# Minibinder mutations at the interface with TraJ

The target was the conjugal transfer transcriptional regulator TraJ, from Gammaproteobacteria.

Target sequence: MNHSQKVTRKNTTPIKVYCLPEERERIEANAKQAGLSVSTYLRRIGQGRQVKSVVDAEQVRELVKVNGDLGRLGGLLKLWLTNDVKAAQIGVPTIKAVLNRIDTTKDQMSTIMESVLRQR

Starting binder sequence: GEKEVLLGFVDFMLETFEGNEEAVAGTKKDRKKFVKKLKKKRKETKKDIKKAKKEVKKAKKNKEELEVELDVFELALSIENVIITFLEKLR

Modelled complex:
Amino acid sequence: MNHSQKVTRKNTTPIKVYCLPEERERIEANAKQAGLSVSTYLRRIGQGRQVKSVVDAEQVRELVKVNGDLGRLGGLLKLWLTNDVKAAQIGVPTIKAVLNRIDTTKDQMSTIMESVLRQR
Amino acid sequence: GEKEVLLGFVDFMLETFEGNEEAVAGTKKDRKKFVKKLKKKRKETKKDIKKAKKEVKKAKKNKEELEVELDVFELALSIENVIITFLEKLR
């Protein structure tokens, strides 16, 4: 059962930030250097938090990409379960295939994370 | 049911992966805080696995669907373990 009734970031009104092209490039570069999405970077800086750079962040960026892949797999599964009248037609083998793909992607994440630890 | 468990798993995944991204980029204090939160979730997941194993063992009908629920909880535990171990070692 769902134990949380909380506001998620997707359910809130975003803050708009208008930027000159040079300002956008600098903000994007700073977020990239920190291994963060622009949104997460700006949110942390705007709250007065220090962002510690993960300067050997290339594999951290691979983690972000793998997290994105996992999010897309989760979104696909959610779409099948909530927005498709055919959700009752989804068979157990299809669900298991998606779960196996998620597990494989998690193993990729684990491999990347182990490499990050060896290089820090 | 199965749908509720799967929808809960999707929410868990999205929240957990976003949290890991933020913890990696955060301070040591931020990482410790997220690990503590995730350990609480792991404890709950272990309880869910125990219950799900009993339900599969008792099942005369819908055993395959109950096995999917167990698989979901075991996958969640695997995700929790991998991230907790990583963040504790990252410093």

All structures and binding effects described here were inferred by computation, and none was measured.

## K3I

In helix 1 of the binder, Lys3 rested against the target's Leu81. With isoleucine there, the mutant ranked far lower than its parent, the starting design. No reliable pose emerged, so contacts could not explain the drop. A rigid, branched side chain may have fitted less well than lysine's flexible stem.

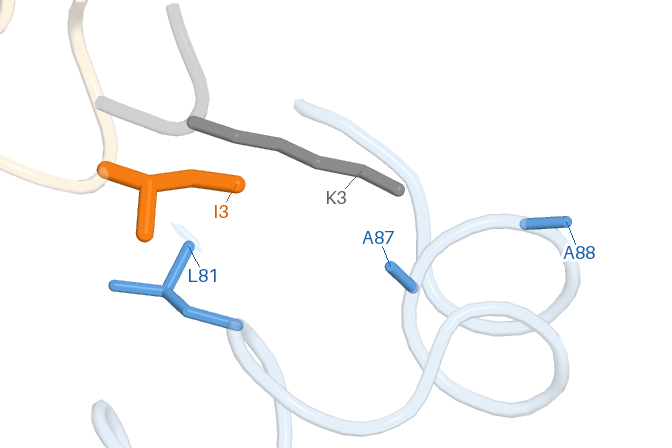
K3I near target Leu81, Ala87 and Ala88, with the old side chain gray, the new one orange and target residues blue. Only one of the repeated predictions is pictured each time, with dashes for its possible hydrogen bonds; the text follows the consensus of the predictions, so the two can differ.

## L7F+R91A

The binder's Leu7 lay against target Lys78 and Leu81, while its terminal Arg91 only grazed target Arg120. Predicted affinity was essentially unchanged, and the parent was kept. Phe7 retained both neighbors and added target Thr82, but binder Leu14 lost target Gly71. The gain and loss may have offset each other.

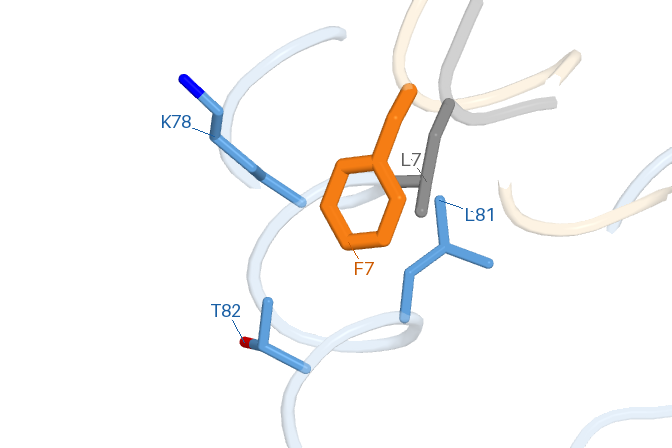
L7F with target Lys78, Leu81 and Thr82.

## F17G

This mutation removed the helix 1 ring that contacted target Leu70 and Met109. The mutant ranked lower. Gly17 merely brushed target Asn67, and new contacts elsewhere, with target Asn67 and Lys106, did not compensate. Glycine probably left nonpolar surface uncovered and made the helix more flexible.

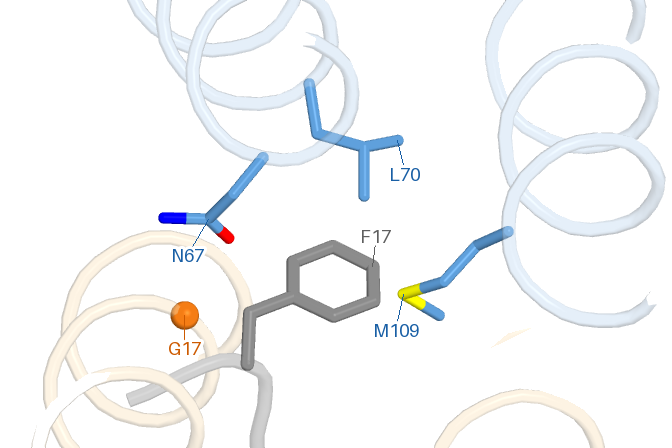
F17G with target Asn67, Leu70 and Met109.

## F17M

Methionine replaced the same ring beside target Leu70 and Met109. Predicted affinity was higher, and this mutant became the parent. Met17 kept both contacts and added target Asn67, although binder Glu21 loosened from target Val64. A flexible nonpolar chain seemed to follow this surface better than a rigid ring, while filling space that glycine could not.

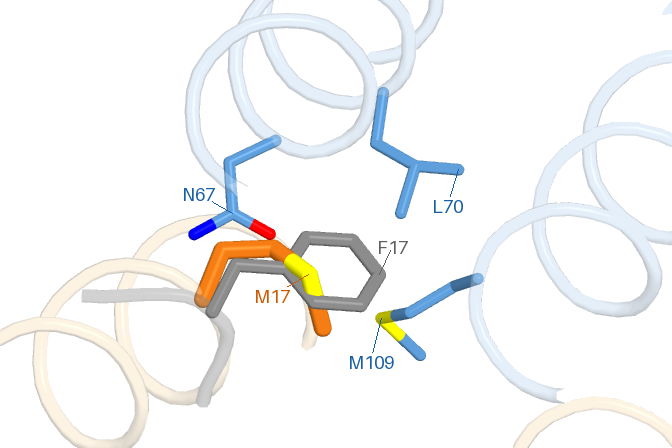
F17M with target Asn67, Leu70 and Met109.

## S78Y+R91Q

In the parent, Ser78 of helix 3 lightly touched target Asp103 and Lys106, and binder Arg91 skimmed target Arg120. The double mutant ranked far lower and could not be placed confidently on TraJ. Crowding by the much larger tyrosine was the likelier cause, since an earlier mutant had tolerated losing Arg91, but neither mutation was tested alone.

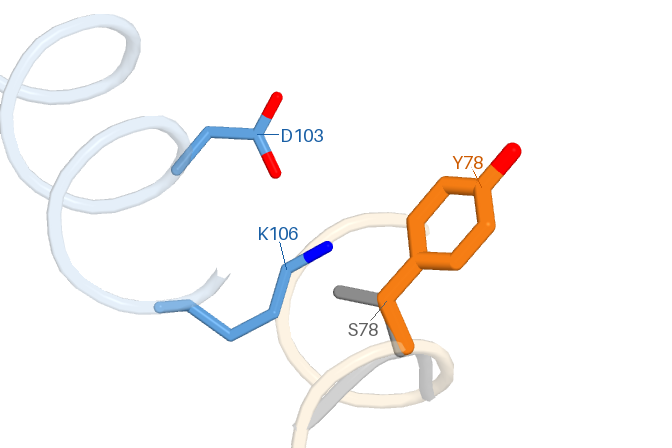
S78Y overlaid on the parent's pose, with target Asp103 and Lys106.

## E21A+I83R

Binder Glu21 made glancing contact with target Val64 and Asn67, whereas binder Ile83 sat against target Met109. Replacing both left predicted affinity far lower, with no dependable pose. Burying arginine's charge beside methionine would be costly, although a contribution from E21A could not be excluded.

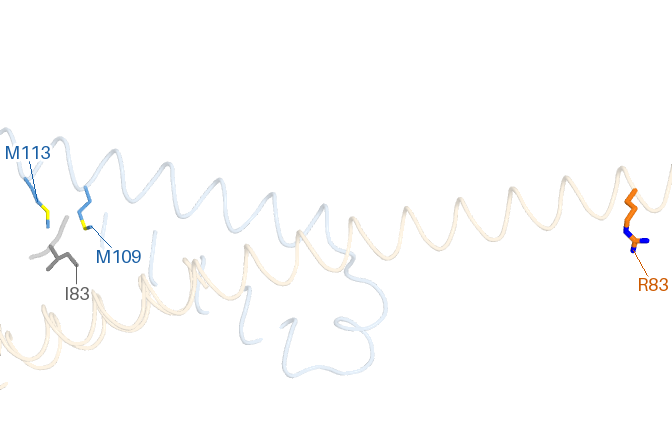
I83R overlaid on the parent's pose, with target Met109 and Met113.

## E2L+V10A

The binder's Glu2 just reached target Val92 and Ile95, and its Val10 pressed against target Gly74, Leu77 and Lys78. This mutant ranked far higher and became the parent, carrying F17M with it.

Leu2 only grazed target Ile95, and Ala10 kept target Leu77 and Lys78. Nearby, binder Met13 gained target Gly74, and binder Leu14 gained target Gly74 and Gly75. Two contacts disappeared, from binder Met17 to target Met109 and from binder Leu90 to target Val54.

Glycines leave a flat patch on a helix, and the small alanine may have let its neighbors settle onto that patch. Alanine also favors a helix more than valine does. Because the mutations came together, however, neither could be given the credit.

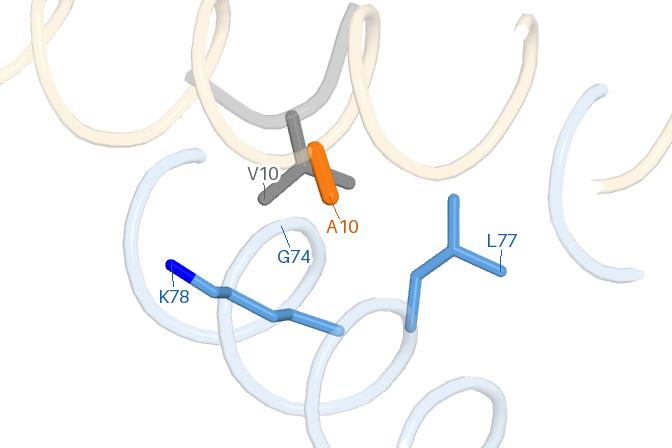
V10A with target Gly74, Leu77 and Lys78.

## N20L+E21N

Binder Asn20 formed a hydrogen bond to target Asn67, and the adjacent Glu21 brushed target Val64 and Asn67. The mutant ranked about level with the parent and was not carried forward. It adopted a different pose, with Leu20 on target Ile112 and Met113, and Asn21 on target Ile112. The similar rank therefore said little about the hydrogen bond's value in the parent.

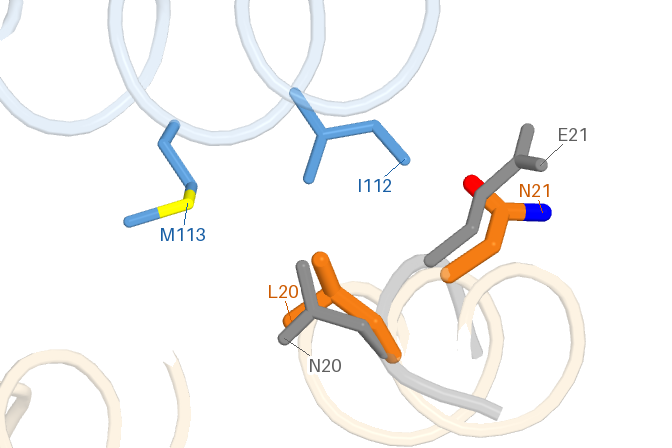
N20L+E21N with target Ile112 and Met113, the parent overlaid on the mutant's pose.

## L75P

Leu75, in the middle of binder helix 3, covered target Leu99, Ile102 and Asp103. With proline in its place, predicted affinity was far lower, and the pose was uncertain. Proline lacks the backbone hydrogen that a helix needs, so it probably distorted the helix as well as removing leucine's packing.

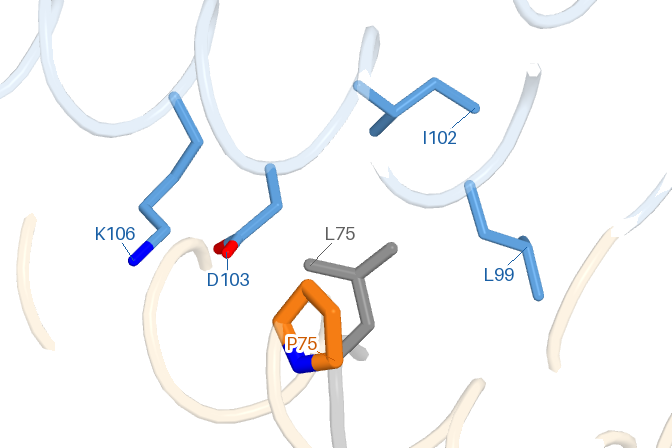
L75P overlaid on the parent's pose, with target Leu99, Ile102, Asp103 and Lys106.

## M17R+E18Y

Binder Met17 contacted target Asn67, Leu70 and Gly71, with a backbone hydrogen bond to that asparagine. Binder Glu18 had no lasting partner on the target. The mutant ranked far lower.

Arg17 kept the hydrogen bond and touched target Asn67, Gly68 and Gly71, but it lost target Leu70 and lay near target Arg72. Tyr18 made no steady contact. Charge repulsion and lost nonpolar packing at position 17 offered a plausible explanation, though M17R was not tested separately.

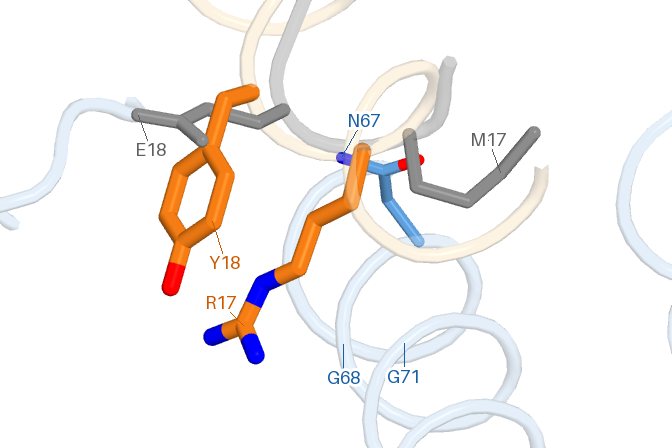
M17R+E18Y with target Asn67, Gly68 and Gly71, the parent overlaid on the mutant's pose.

## F9Y+I79V

The binder's Phe9 leaned on target Leu99 and Ile102, and its Ile79 on target Lys106. Together, the mutations gave a far lower predicted affinity.

In a shifted pose, Tyr9 kept only target Ile102, and Val79 scarcely reached target Lys106. Binder Ala10 lost target Leu77, and binder Met13 lost target Gly74 and Ile102. A hydroxyl in a nonpolar site, a shorter side chain at position 79, or both may have unseated helix 1.

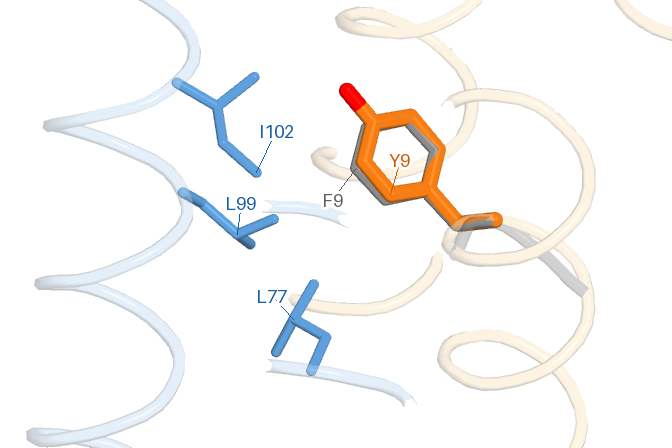
F9Y with target Leu77, Leu99 and Ile102, the parent overlaid on the mutant's pose.

## M13F+F86L

Binder Met13 lay among target Leu70, Gly74 and Ile102, while binder Phe86 occupied a patch formed by target Leu63, Met113, Val116 and Leu117. The mutant ranked far lower, and no trustworthy complex was predicted. Both sites stayed hydrophobic, which suggested a problem of shape: too much bulk at 13, too little at 86, or both.

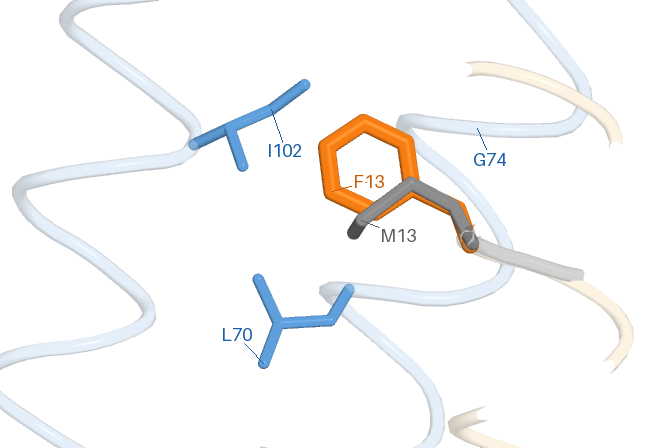
M13F overlaid on the parent's pose, with target Leu70, Gly74 and Ile102.

## M17L+F86D

These mutations replaced the binder methionine on target Asn67, Leu70 and Gly71, and the ring on target Leu63, Met113, Val116 and Leu117. Predicted affinity was far lower, and the binder's placement was unresolved. A short, charged aspartate would suit that hydrophobic patch poorly, so the effect of Leu17 itself remained unknown.

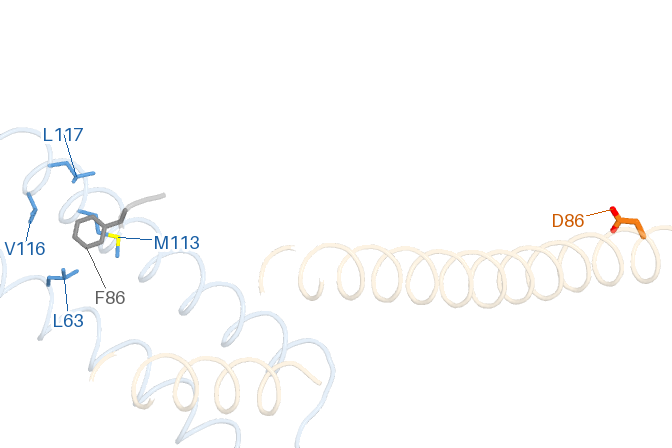
F86D overlaid on the parent's pose, with target Leu63, Met113, Val116 and Leu117.

## L90D

Leu90, in the binder's terminal loop, only skimmed target Val116 and Leu117. The aspartate mutant ranked far lower. Asp90 had no stable target contact, and the pose shifted. Helix 1 lost the contacts from Ala10 to target Leu77 and from Leu14 to target Gly74, along with Met17's backbone hydrogen bond to target Asn67.

Leucine's faint contacts did not explain so large a drop. A negative charge at the rim of the hydrophobic patch may have disturbed the wider fit.

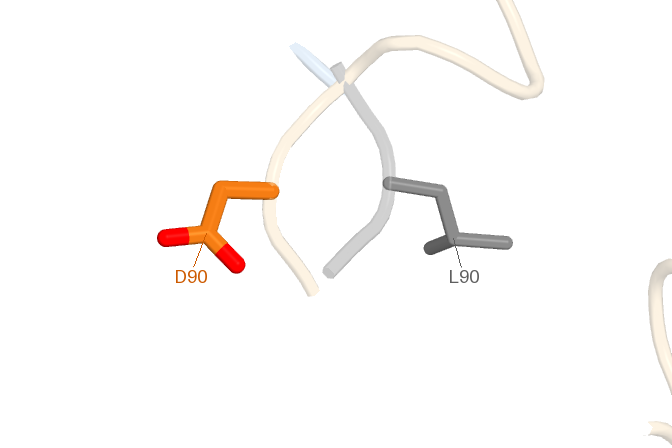
L90D, with the parent overlaid on the mutant's pose and no target residue near enough to draw.

## L6V+F86I

Binder Leu6 bridged target Leu81 and Ile95, and binder Phe86 covered the patch around target Met113 at the other end of the interface. Predicted affinity came out far lower. The pose was different, with Val6 on target Val98 and Ile86 on target Gln59. The smaller, branched side chains may have failed to fill the original sites, but their effects could not be separated.

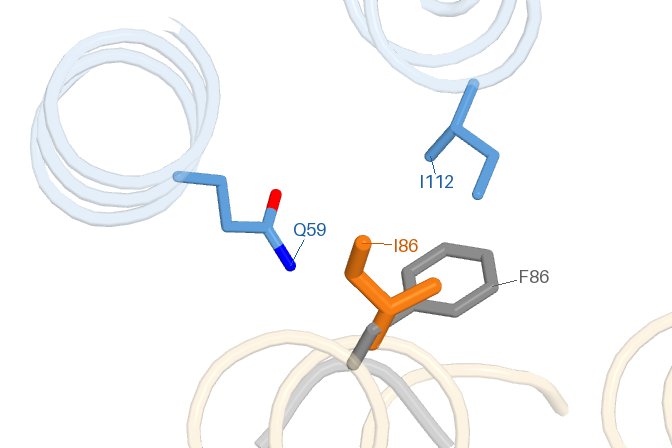
F86I with target Gln59 and Ile112, the parent overlaid on the mutant's pose.

## V72E+F86D

In binder helix 3, Val72 touched target Leu99, and Phe86 touched target Leu63, Met113, Val116 and Leu117. With acids at both positions, the mutant ranked far lower and yielded no reliable pose. Either carboxylate would probably have had to shed water against a nonpolar surface.

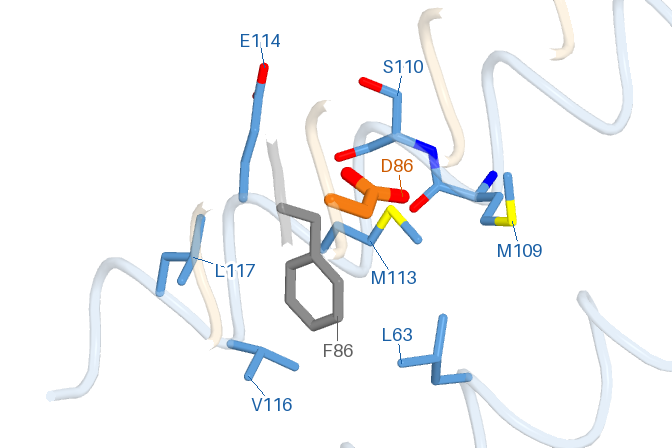
F86D overlaid on the parent's pose, with target residues including Leu63, Met113, Val116 and Leu117.

## V72R

Here arginine alone replaced the binder valine on target Leu99. Predicted affinity was far lower. The pose shifted, and Arg72 found no steady partner on the target. The site appeared to favor a compact nonpolar residue over a long charged one, a reading also compatible with the mutant containing V72E.

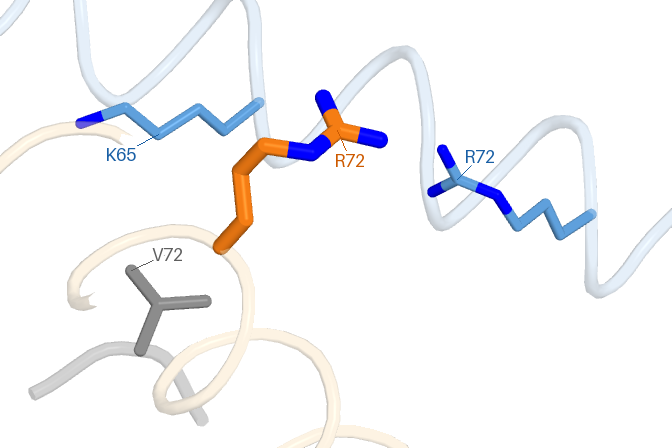
V72R with target Lys65 and Arg72, the parent overlaid on the mutant's pose.

## The resulting design

The best design overall was E2L+V10A+F17M. It ranked far higher than the start, and its interface was predicted with confidence.

Final binder sequence: GLKEVLLGFADFMLETMEGNEEAVAGTKKDRKKFVKKLKKKRKETKKDIKKAKKEVKKAKKNKEELEVELDVFELALSIENVIITFLEKLR

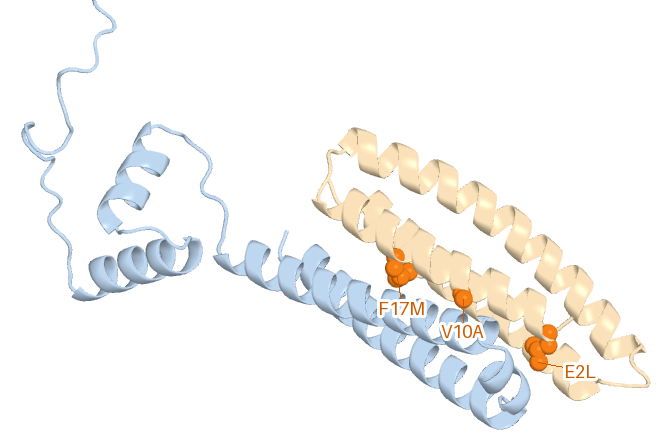
The whole final complex, with TraJ pale blue, the binder pale orange and the side chains changed by E2L+V10A+F17M as orange spheres.

## What TraJ wanted from a binder

The predictions favored a closely fitted, mostly nonpolar face built from two helices. On binder helix 1, Leu6, Phe9 and Met13 covered hydrophobic target residues, while a small Ala10, introduced together with Leu2, accompanied closer packing over target Gly74 and Gly75. Binder position 17 did best with flexible methionine, and position 3 did far better with lysine than isoleucine.

On binder helix 3, the favored design placed compact Val72 and Leu75 on target Leu99, Ile83 on target Met109, and aromatic Phe86 among target Leu63, Met113, Val116 and Leu117. Every mutant lacking Phe86 ranked far lower, although each carried a second mutation. Polar links completed the modelled interface: salt bridges from binder Asp11 to target Lys78 and from binder Glu64 to target Lys96, and a hydrogen bond from binder Asn20 to target Asn67. Their individual value was not tested.

In the binder, the predictions argued against glycine at 17, arginine at 72, proline at 75 and aspartate at 90. Less directly, the paired mutations argued against charges at 17, 83 and 86, and against bulky rings at 13 and 78.